Researcher: The target is a TerB family tellurite resistance protein from Flavobacteriaceae: MEYNLTEKLAIIKAMEEVILADGQIENSELDIMSELMRILRFDNSLIKESRDITEKEYKTILKEMPKNKKHALTVLLNEIGGADGKLNKKERKLIDKILKKARAK

The starting nanobody, numbered sequentially, is: QVQLVESGGGSVQAGGSLRLSCAASGQTSSLSFLGWFRQAPGKEREGVAALIVILGSTYYADSVKGRFTVSLDNAKNTVYLQMNSLKPEDTALYYCAAGGRGKQNVLDPEGYAYWGQGTQVTVSA

Predicted complex (target, then binder):
């Protein structure tokens, strides 16, 4: 499943927002972002670009993604989140919050 | 195992500038957080600036925002702290730190596993 540039930026913005939300950052959350960078083939320059997107914009993009892309995102995030066999509460919260914004299962 | 070596400290007049360097060696590819901390006599060590390596995000204590800039040179494995518009209250021993494991407030020293020896910064009125 390939995401277009706009969809990638929205996904990255959503993830960064949740990771940074309370100033307490887990290595496991950064590991999820690192694995997403590998799978979706982006680097921190695209993360920097995502910061130009507003909260309203990224939420709209995630909600309007086709259902197959939302489902693929659900599968991807669940596989990444379980990859090291160690899910913490904040890592689960990150994944759940992103899936809720996309309304994917 | 990671080793951190600070340099660039010294004495300056208020309003002056200094640039601190922290050279990292060893197993640096796994480091997620890089930070600068300072400790004035009789006070607790406090976070000054931090960088999250993979995101490129930077954080600053309110007292230094707009005056200090943290950056990373990946090719040299060196983190910098550019300190401008220095004030006497910036006088402290400055430490470079790297870490960490588990939950981390990026400006909280508790989360950092590796520390340098410190470099003194003294700002005269």
């Amino acid at each position: 499943m390939e995401y277009n540039l706009t969809e990638k930026l929205a996904i990255i913005k959503a993830m960064e927002e949740v990771i940074l939300a309370d100033g307490q950052i887990e290595n496991s959350e950064l590991d999820i972002m690192s694995e997403l960078m590998r799978i979706l083939r982006f680097d921190n320059s695209l993360i920097k670009e995502s910061r130009d997107i507003t909260e309203k914009e990224y939420k709209t993009i995630l909600k309007e993604m086709p259902k197959n892309k939302k489902h693929a995102l659900t599968v991807l995030l669940n596989e990444i989140g379980g990859a090291d066999g160690k899910l913490n509460k904040k890592e689960r919260k990150l994944i759940d919050k992103i899936l809720k914004k996309a309304r994917a299962k | 195992q990671v080793q951190l070596v600070e340099s660039g400290g010294g004495s300056v007049q208020a309003g002056g500038s200094l640039r601190l360097s922290c050279a990292a060696s060893g197993q640096t590819s796994s480091l997620s957080f890089l930070g600068w901390f300072r400790q004035a006599p009789g006070k607790e060590r406090e976070g000054v600036a931090a960088l999250i390596v993979i995101l490129g995000s930077t954080y600053y204590a309110d007292s230094v925002k707009g005056r200090f800039t943290v950056s990373l040179d990946n090719a040299k494995n060196t983190v910098y702290l550019q300190m401008n518009s220095l004030k006497p209250e910036d006088t402290a021993l400055y430490y470079c730190a790297a870490g960490g494991r588990g939950k981390q407030n990026v400006l909280d020293p508790e989360g950092y596993a590796y520390w340098g020896q410190g470099t003194q910064v003294t700002v005269s009125a």

Modeller: Every structure and binding outcome here is a computed prediction, with no measurement behind it.

Researcher: The first mutant changes binder Phe33 to Leu in CDR1 and Ile52 to Trp in CDR2. Both original residues rest against target Ile25 and Leu30. Would the nanobody bind better or worse?

Modeller: Far worse, by prediction, with no reliable bound arrangement. Reshaping both side chains probably spoils their fit on a shared hydrophobic patch, though their effects can't be separated here. The starting design remains the parent sequence.

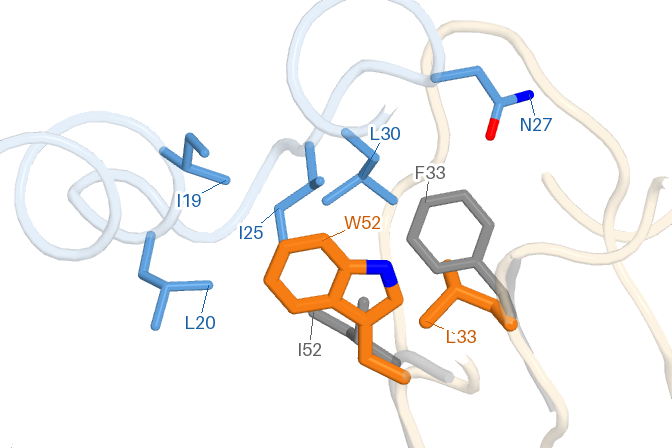
Binder Phe33 to Leu and Ile52 to Trp, overlaid on the earlier pose near target Ile25 and Leu30, with old side chains gray, new ones orange and target residues blue. The close-ups each come from a single predicted structure, whose polar contacts are dashed; a bond that most other predictions lack is treated as absent in the text.

Researcher: Binder Leu55 lies against target Leu30 and Met33, and its backbone hydrogen-bonds to target Arg51. Is the Leu55 to Asn mutant a stronger binder than the parent sequence?

Modeller: No, it is predicted to be much weaker, and its placement becomes uncertain. Asparagine is near leucine in size, but its polar amide probably suits these greasy neighbours poorly.

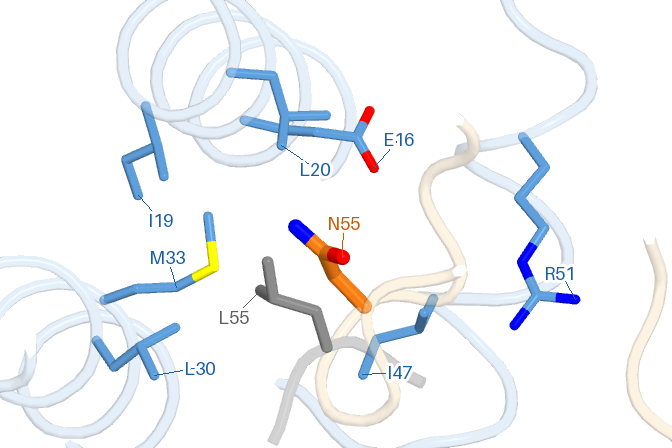
Binder Leu55 to Asn, with target Leu30, Met33 and Arg51.

Researcher: Binder Ser57 hydrogen-bonds to target Glu16 and Arg51. Is the effect of Ser57 to Arg on affinity positive, negative or null?

Modeller: Positive, as modelled. Arg57 forms a salt bridge with target Glu16 and lies along target Leu20 and Arg51. The charge pairing and longer reach apparently outweigh repulsion from the target's arginine. This mutant becomes the parent sequence.

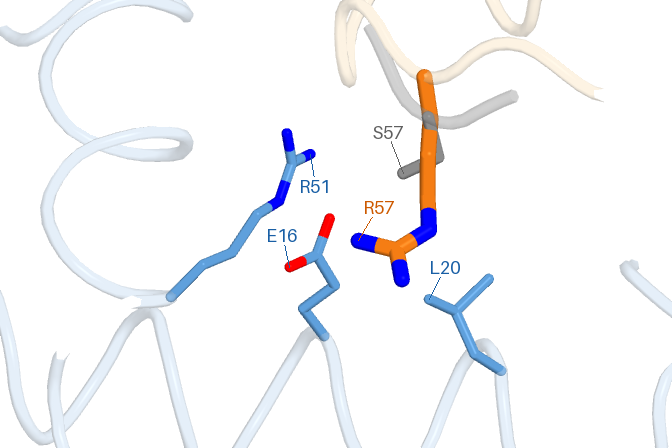
Binder Ser57 to Arg, with target Glu16, Leu20 and Arg51.

Researcher: Binder Leu55 contacts target Leu30, Met33 and Arg51, while binder Gly56 skims target Asn44, Lys48 and Arg51. Does Leu55 to Pro with Gly56 to His cost us anything in binding?

Modeller: Yes, a great deal of predicted binding is lost, and no dependable complex emerges. Proline restricts the backbone and histidine lacks glycine's flexibility, so either might distort CDR2.

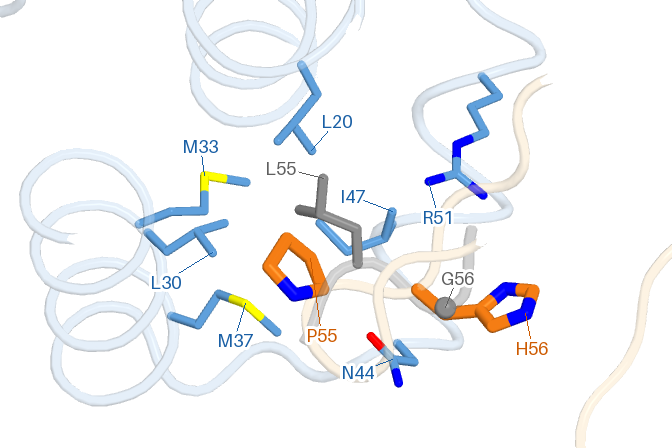
Binder Leu55 to Pro and Gly56 to His, with target Leu30, Met33, Asn44 and Arg51.

Researcher: Binder Ile54 sits on a target helix, against Leu30, Ser34 and Met37. Does Ile54 to Tyr disrupt association?

Modeller: Yes, modelled association is severely disrupted, leaving the nanobody's position unresolved. The long aromatic side chain is probably too bulky to fit against the helix.

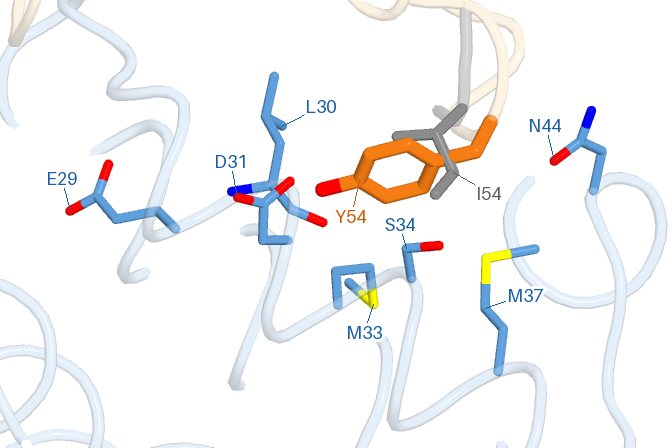
Binder Ile54 to Tyr, with target Leu30, Ser34 and Met37.

Researcher: Binder Arg57 pairs with target Glu16 and touches target Leu20 and Arg51. Might the Arg57 to Gly mutant bind more poorly?

Modeller: Yes, far poorer binding is expected, with no trustworthy binding geometry. Glycine has no side chain to supply the salt bridge or the packing, which likely explains the loss.

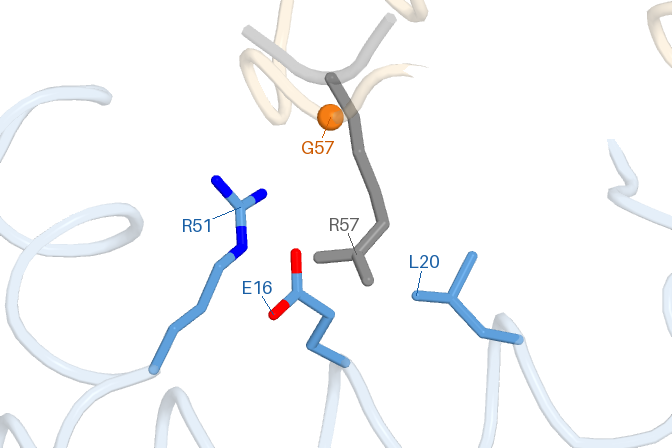
Binder Arg57 to Gly, with target Glu16, Leu20 and Arg51.

Researcher: In the parent sequence, Ser32 only grazes target Asn27 and Leu30, and binder Ile54 meets target Leu30, Ser34 and Met37. Would binding be better or worse after Ser32 to Asn with Ile54 to Val?

Modeller: Better, the prediction says. Asn32 hydrogen-bonds to target Asn27 and Asp31 and leans on target Leu30, while Val54 keeps isoleucine's partners. The backbone of binder Lys103 also gains a hydrogen bond to target Glu26. The longer amide plausibly reaches polar groups that serine struggles to engage, but neither mutation is tested alone. Both carry forward.

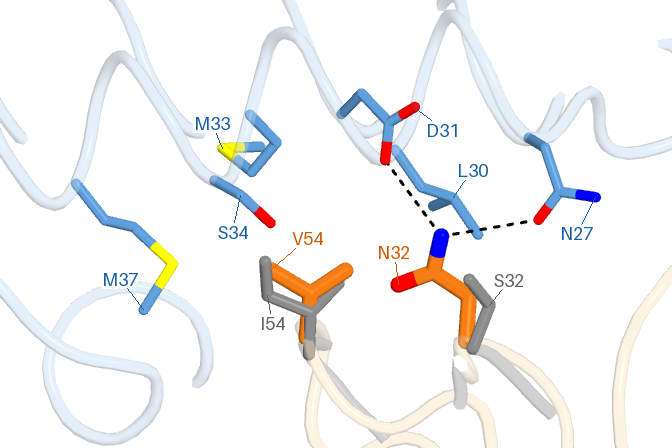
Binder Ser32 to Asn and Ile54 to Val, with target Asn27, Leu30, Asp31, Ser34 and Met37.

Researcher: Binder Leu31 has no consistent target contact, and Asn105 in CDR3 brushes target Gly23 and Gln24. Does Leu31 to Ile with Asn105 to Lys make a stronger binder?

Modeller: Yes, stronger by prediction. Ile31 still lacks a steady partner, while Lys105 settles against target Gln24. Binder Arg101 gains packing and a hydrogen bond with target Asn27, plus a salt bridge with target Asp31. Binder Lys103 gives up a salt bridge to target Asp22 and its backbone bond to target Glu26. The benefit may therefore come indirectly, from CDR3 resettling. Both mutations join the parent sequence.

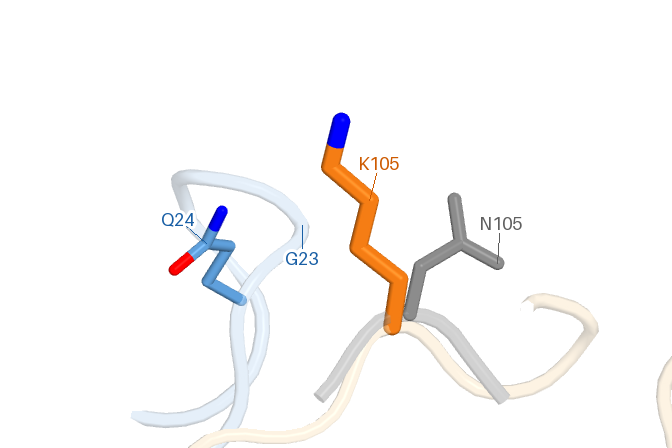
Binder Asn105 to Lys, with target Gly23 and Gln24.

Researcher: Binder Leu55 now nestles among target Leu30, Met33 and Ile47, and binder Arg57 still pairs with target Glu16. Is the effect of Leu55 to Ile with Arg57 to Gly positive, negative or null?

Modeller: Strongly negative for computed affinity. Ile55 keeps leucine's contacts, but Gly57 merely grazes target Arg51, and binder Val54 loses contact with target Leu30 and Ser34. Removing arginine is the likelier cause, since that mutation is damaging alone.

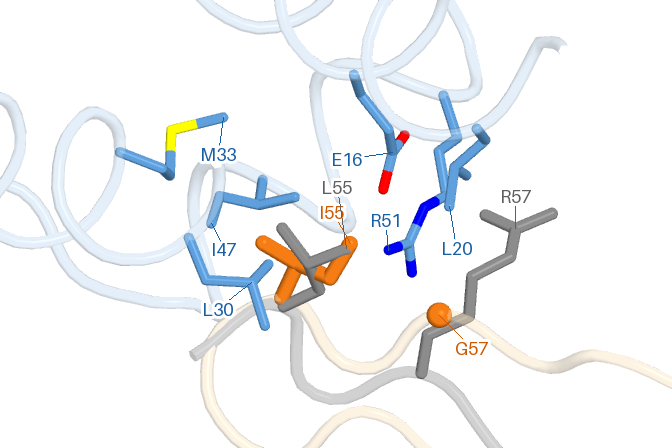
Binder Leu55 to Ile and Arg57 to Gly, with target Glu16, Leu30, Met33, Ile47 and Arg51.

Researcher: The backbone of binder Gly102 hydrogen-bonds to target Asn27. Does Gly102 to Leu cost us any binding?

Modeller: Yes, predicted binding drops. Leu102 hardly meets target Asn27, and binder Arg101 now bonds to that residue through its backbone instead of its side chain. Added bulk may shift this stretch of CDR3.

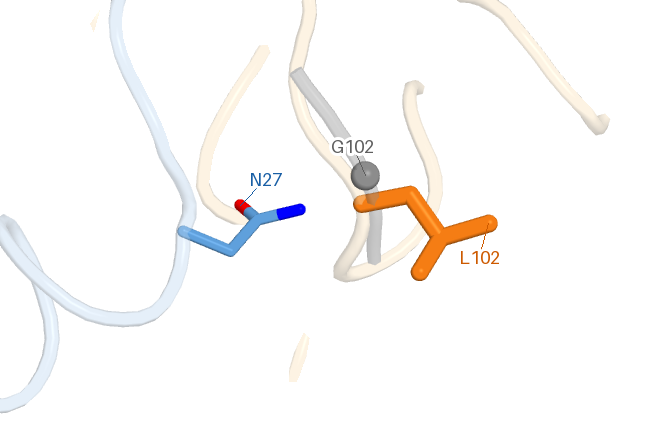
Binder Gly102 to Leu, with target Asn27.

Researcher: Binder Phe33 covers target Ile25, Asn27 and Leu30, while binder Val53 just reaches target Asn44. Does Phe33 to Asp with Val53 to Ile disrupt association?

Modeller: Yes, badly, in the prediction. Ile53 gains a backbone hydrogen bond to target Asn44, but Asp33 only skims target Asn27, which also loses its hydrogen bonds to binder Asn32 and Arg101. A carboxylate is probably a poor substitute for a ring on this hydrophobic patch, though Ile53 may contribute.

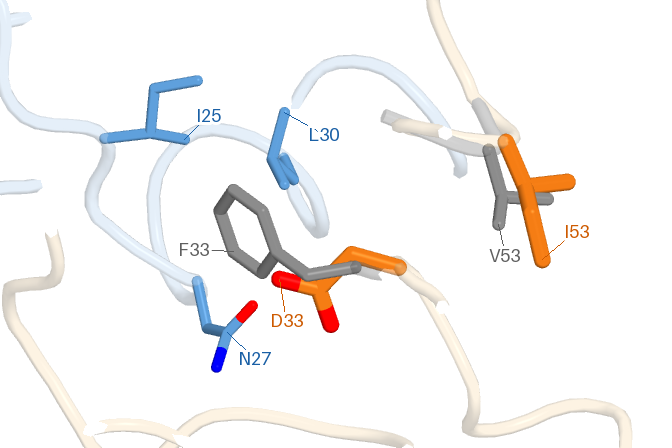
Binder Phe33 to Asp and Val53 to Ile, with target Ile25, Asn27 and Leu30.

Researcher: Binder Phe33 to Met replaces that same ring with a flexible hydrophobic chain. Might this mutant bind more poorly?

Modeller: Yes, poorer binding is expected. Met33 retains only target Ile25. Binder Ile52 now reaches that residue too, but binder Asn32 and Arg101 again lose their bonds to target Asn27. The broad ring seems to support the neighbouring polar contacts in a way hydrophobicity alone does not.

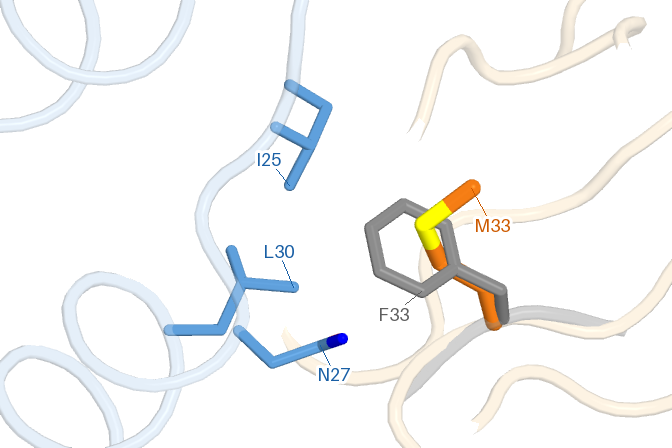
Binder Phe33 to Met, with target Ile25, Asn27 and Leu30.

Researcher: Binder Val54 touches target Leu30, Ser34 and Met37, and binder Gln104 bonds backbone to backbone with target Ile25. Would binding be better or worse after Val54 to Arg with Gln104 to Gly?

Modeller: Far worse, as computed, with no convincing docked arrangement. Arginine may crowd the helix, as tyrosine seems to, while glycine could loosen CDR3.

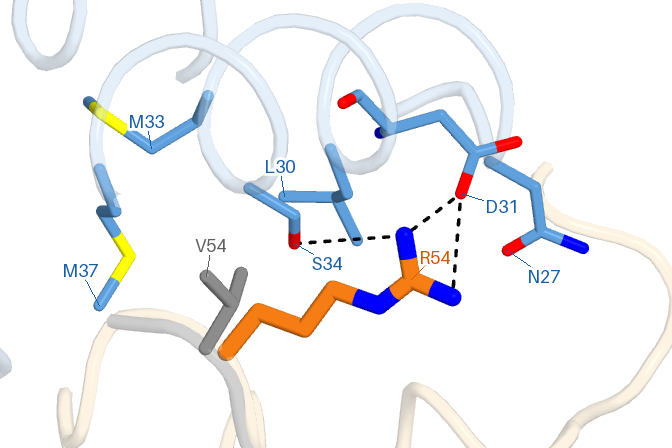
Binder Val54 to Arg, with target Leu30, Ser34 and Met37.

Researcher: Binder Arg57 engages target Glu16, Leu20 and Arg51, and binder Gly102 bonds to target Asn27. Is the effect of Arg57 to Ala with Gly102 to Ser positive, negative or null?

Modeller: Sharply negative for predicted affinity. Ser102 makes a backbone bond with target Asn27, but Ala57 has just a faint contact with target Arg51. Binder Asn32 also loses its bond to target Asp31, and binder Leu55 leaves target Ile47. The missing arginine probably matters most, although serine isn't tested separately.

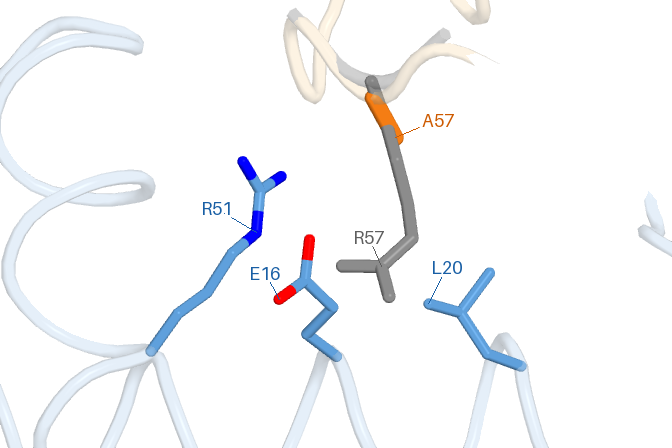
Binder Arg57 to Ala, with target Glu16, Leu20 and Arg51.

Researcher: Binder Gln104 holds target Ile25 through a main-chain hydrogen bond. Does Gln104 to Ile cost us anything?

Modeller: No appreciable cost; predicted binding holds. Ile104 makes the same bond, which presumably depends little on glutamine's side chain. With no clear gain, the parent sequence keeps Gln104.

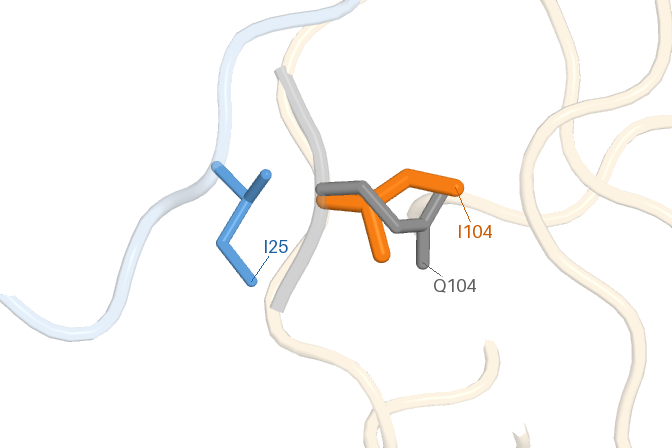
Binder Gln104 to Ile, with target Ile25.

Researcher: Binder Ile52 rests on target Leu30. Does Ile52 to Trp, by itself, disrupt association?

Modeller: Yes, predicted association is heavily disrupted, and the nanobody cannot be placed reliably. The indole probably overfills the space, which could also account for the first mutant's result.

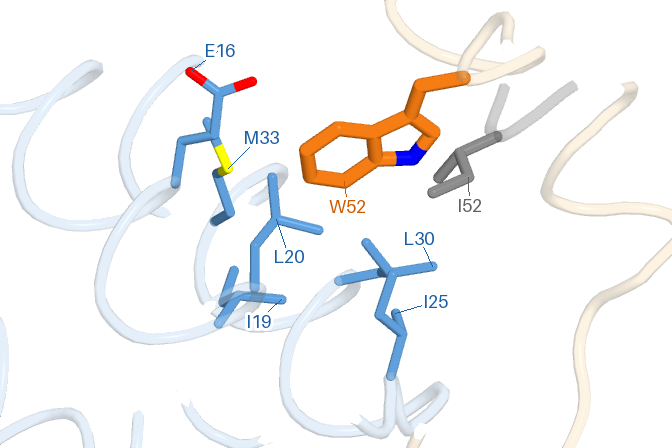
Binder Ile52 to Trp, with target Leu20, Ile25 and Leu30.

Researcher: Binder Arg101 lies against target Asn27, hydrogen-bonds to it and forms a salt bridge with target Asp31. Might the Arg101 to Lys mutant bind more poorly?

Modeller: Yes, it is expected to. Lys101 scarcely touches target Asn27, and the salt bridge is gone. Charge alone seems insufficient; arginine's longer, forked side chain can serve both partners at once.

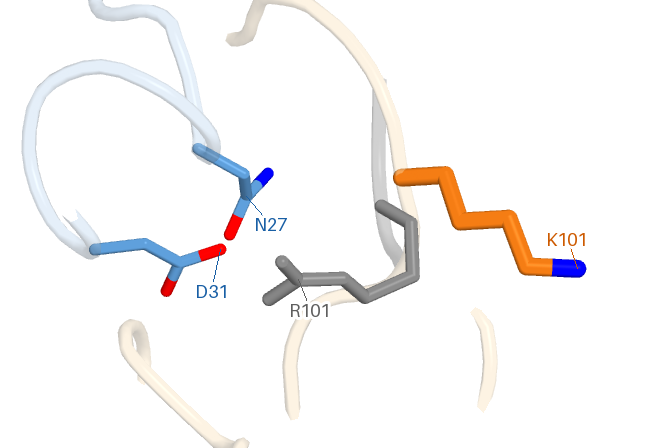
Binder Arg101 to Lys, with target Asn27 and Asp31.

Researcher: Binder Asn32 bonds to target Asn27 and Asp31, and binder Leu55 contacts target Leu30, Met33 and Ile47. Would binding be better or worse after Asn32 to Phe with Leu55 to Met?

Modeller: Much worse, by prediction. Phe32 touches target Asn27, Leu30 and Asp31 without hydrogen bonds, and binder Arg101 and Gly102 lose theirs to target Asn27. Met55 trades target Met33 and Ile47 for target Glu16, Ile19 and Leu20. Either the broken polar network or the shifted packing could be responsible.

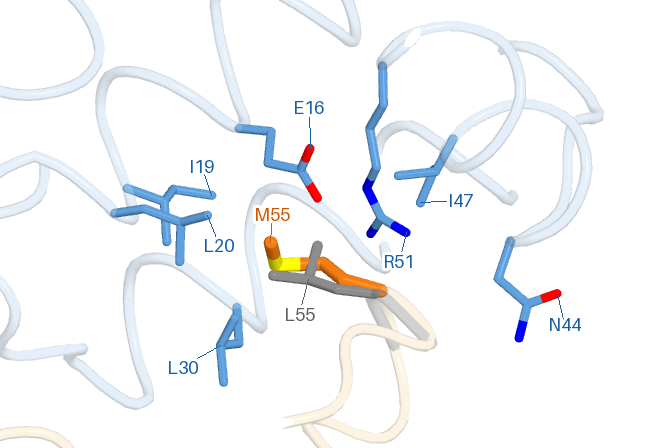
Binder Leu55 to Met, with target Glu16, Ile19, Leu20, Leu30 and Ile47.

Researcher: Binder Gly56 lightly touches target Asn44, Lys48 and Arg51. Is the Gly56 to Phe mutant a stronger binder than the parent sequence?

Modeller: No, it is modelled as weaker. Phe56 rests on target Asn44, but binder Arg101 loses its hold on target Asn27 and Asp31. The local contacts don't explain that change in another loop.

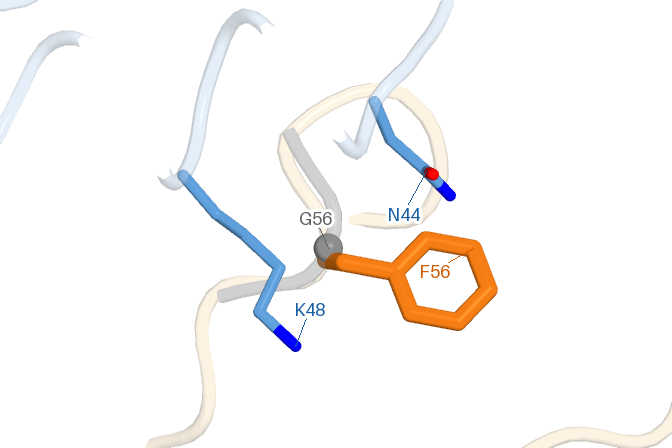
Binder Gly56 to Phe, with target Asn44 and Lys48.

Researcher: Which design is best overall?

Modeller: The nanobody carrying Leu31 to Ile, Ser32 to Asn, Ile54 to Val, Ser57 to Arg and Asn105 to Lys. It has a confidently modelled interface and is predicted to bind far better than the start: QVQLVESGGGSVQAGGSLRLSCAASGQTSSINFLGWFRQAPGKEREGVAALIVVLGRTYYADSVKGRFTVSLDNAKNTVYLQMNSLKPEDTALYYCAAGGRGKQKVLDPEGYAYWGQGTQVTVSA

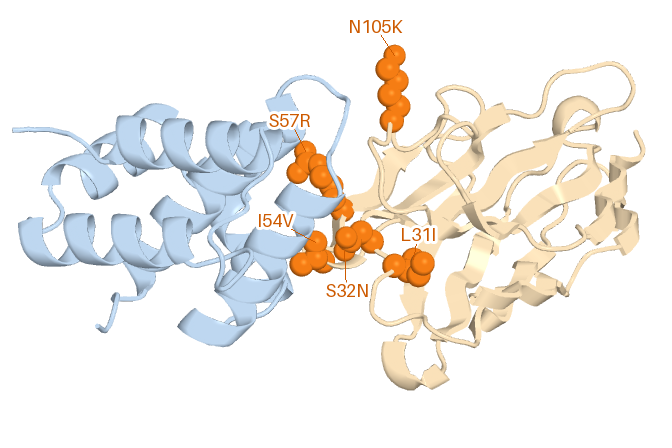
The final complex, with the target pale blue, the binder pale orange and side chains that differ from the start as orange spheres.

Researcher: What does this target want from a binder?

Modeller: The predictions favor closely fitted hydrophobic side chains around target Leu30 and its neighbours Ile25, Met33 and Met37. On the binder, that means a phenyl ring at 33, compact branched residues at 52 and 54, and leucine at 55.

Around that core, they favor binder Arg57 reaching target Glu16, and binder Asn32 and Arg101 both engaging target Asn27 and Asp31. CDR3 adds backbone bonds from Gly100 and Gly102 to target Asn27, and from position 104, which tolerates isoleucine, to target Ile25. Binder Lys103 and Lys105 lie along the same target loop.

In the binder, the predictions argue against bulky residues at 52, 54, 56 and 102, polar replacements at 33 and 55, tiny residues at 57, and even the conservative lysine at 101.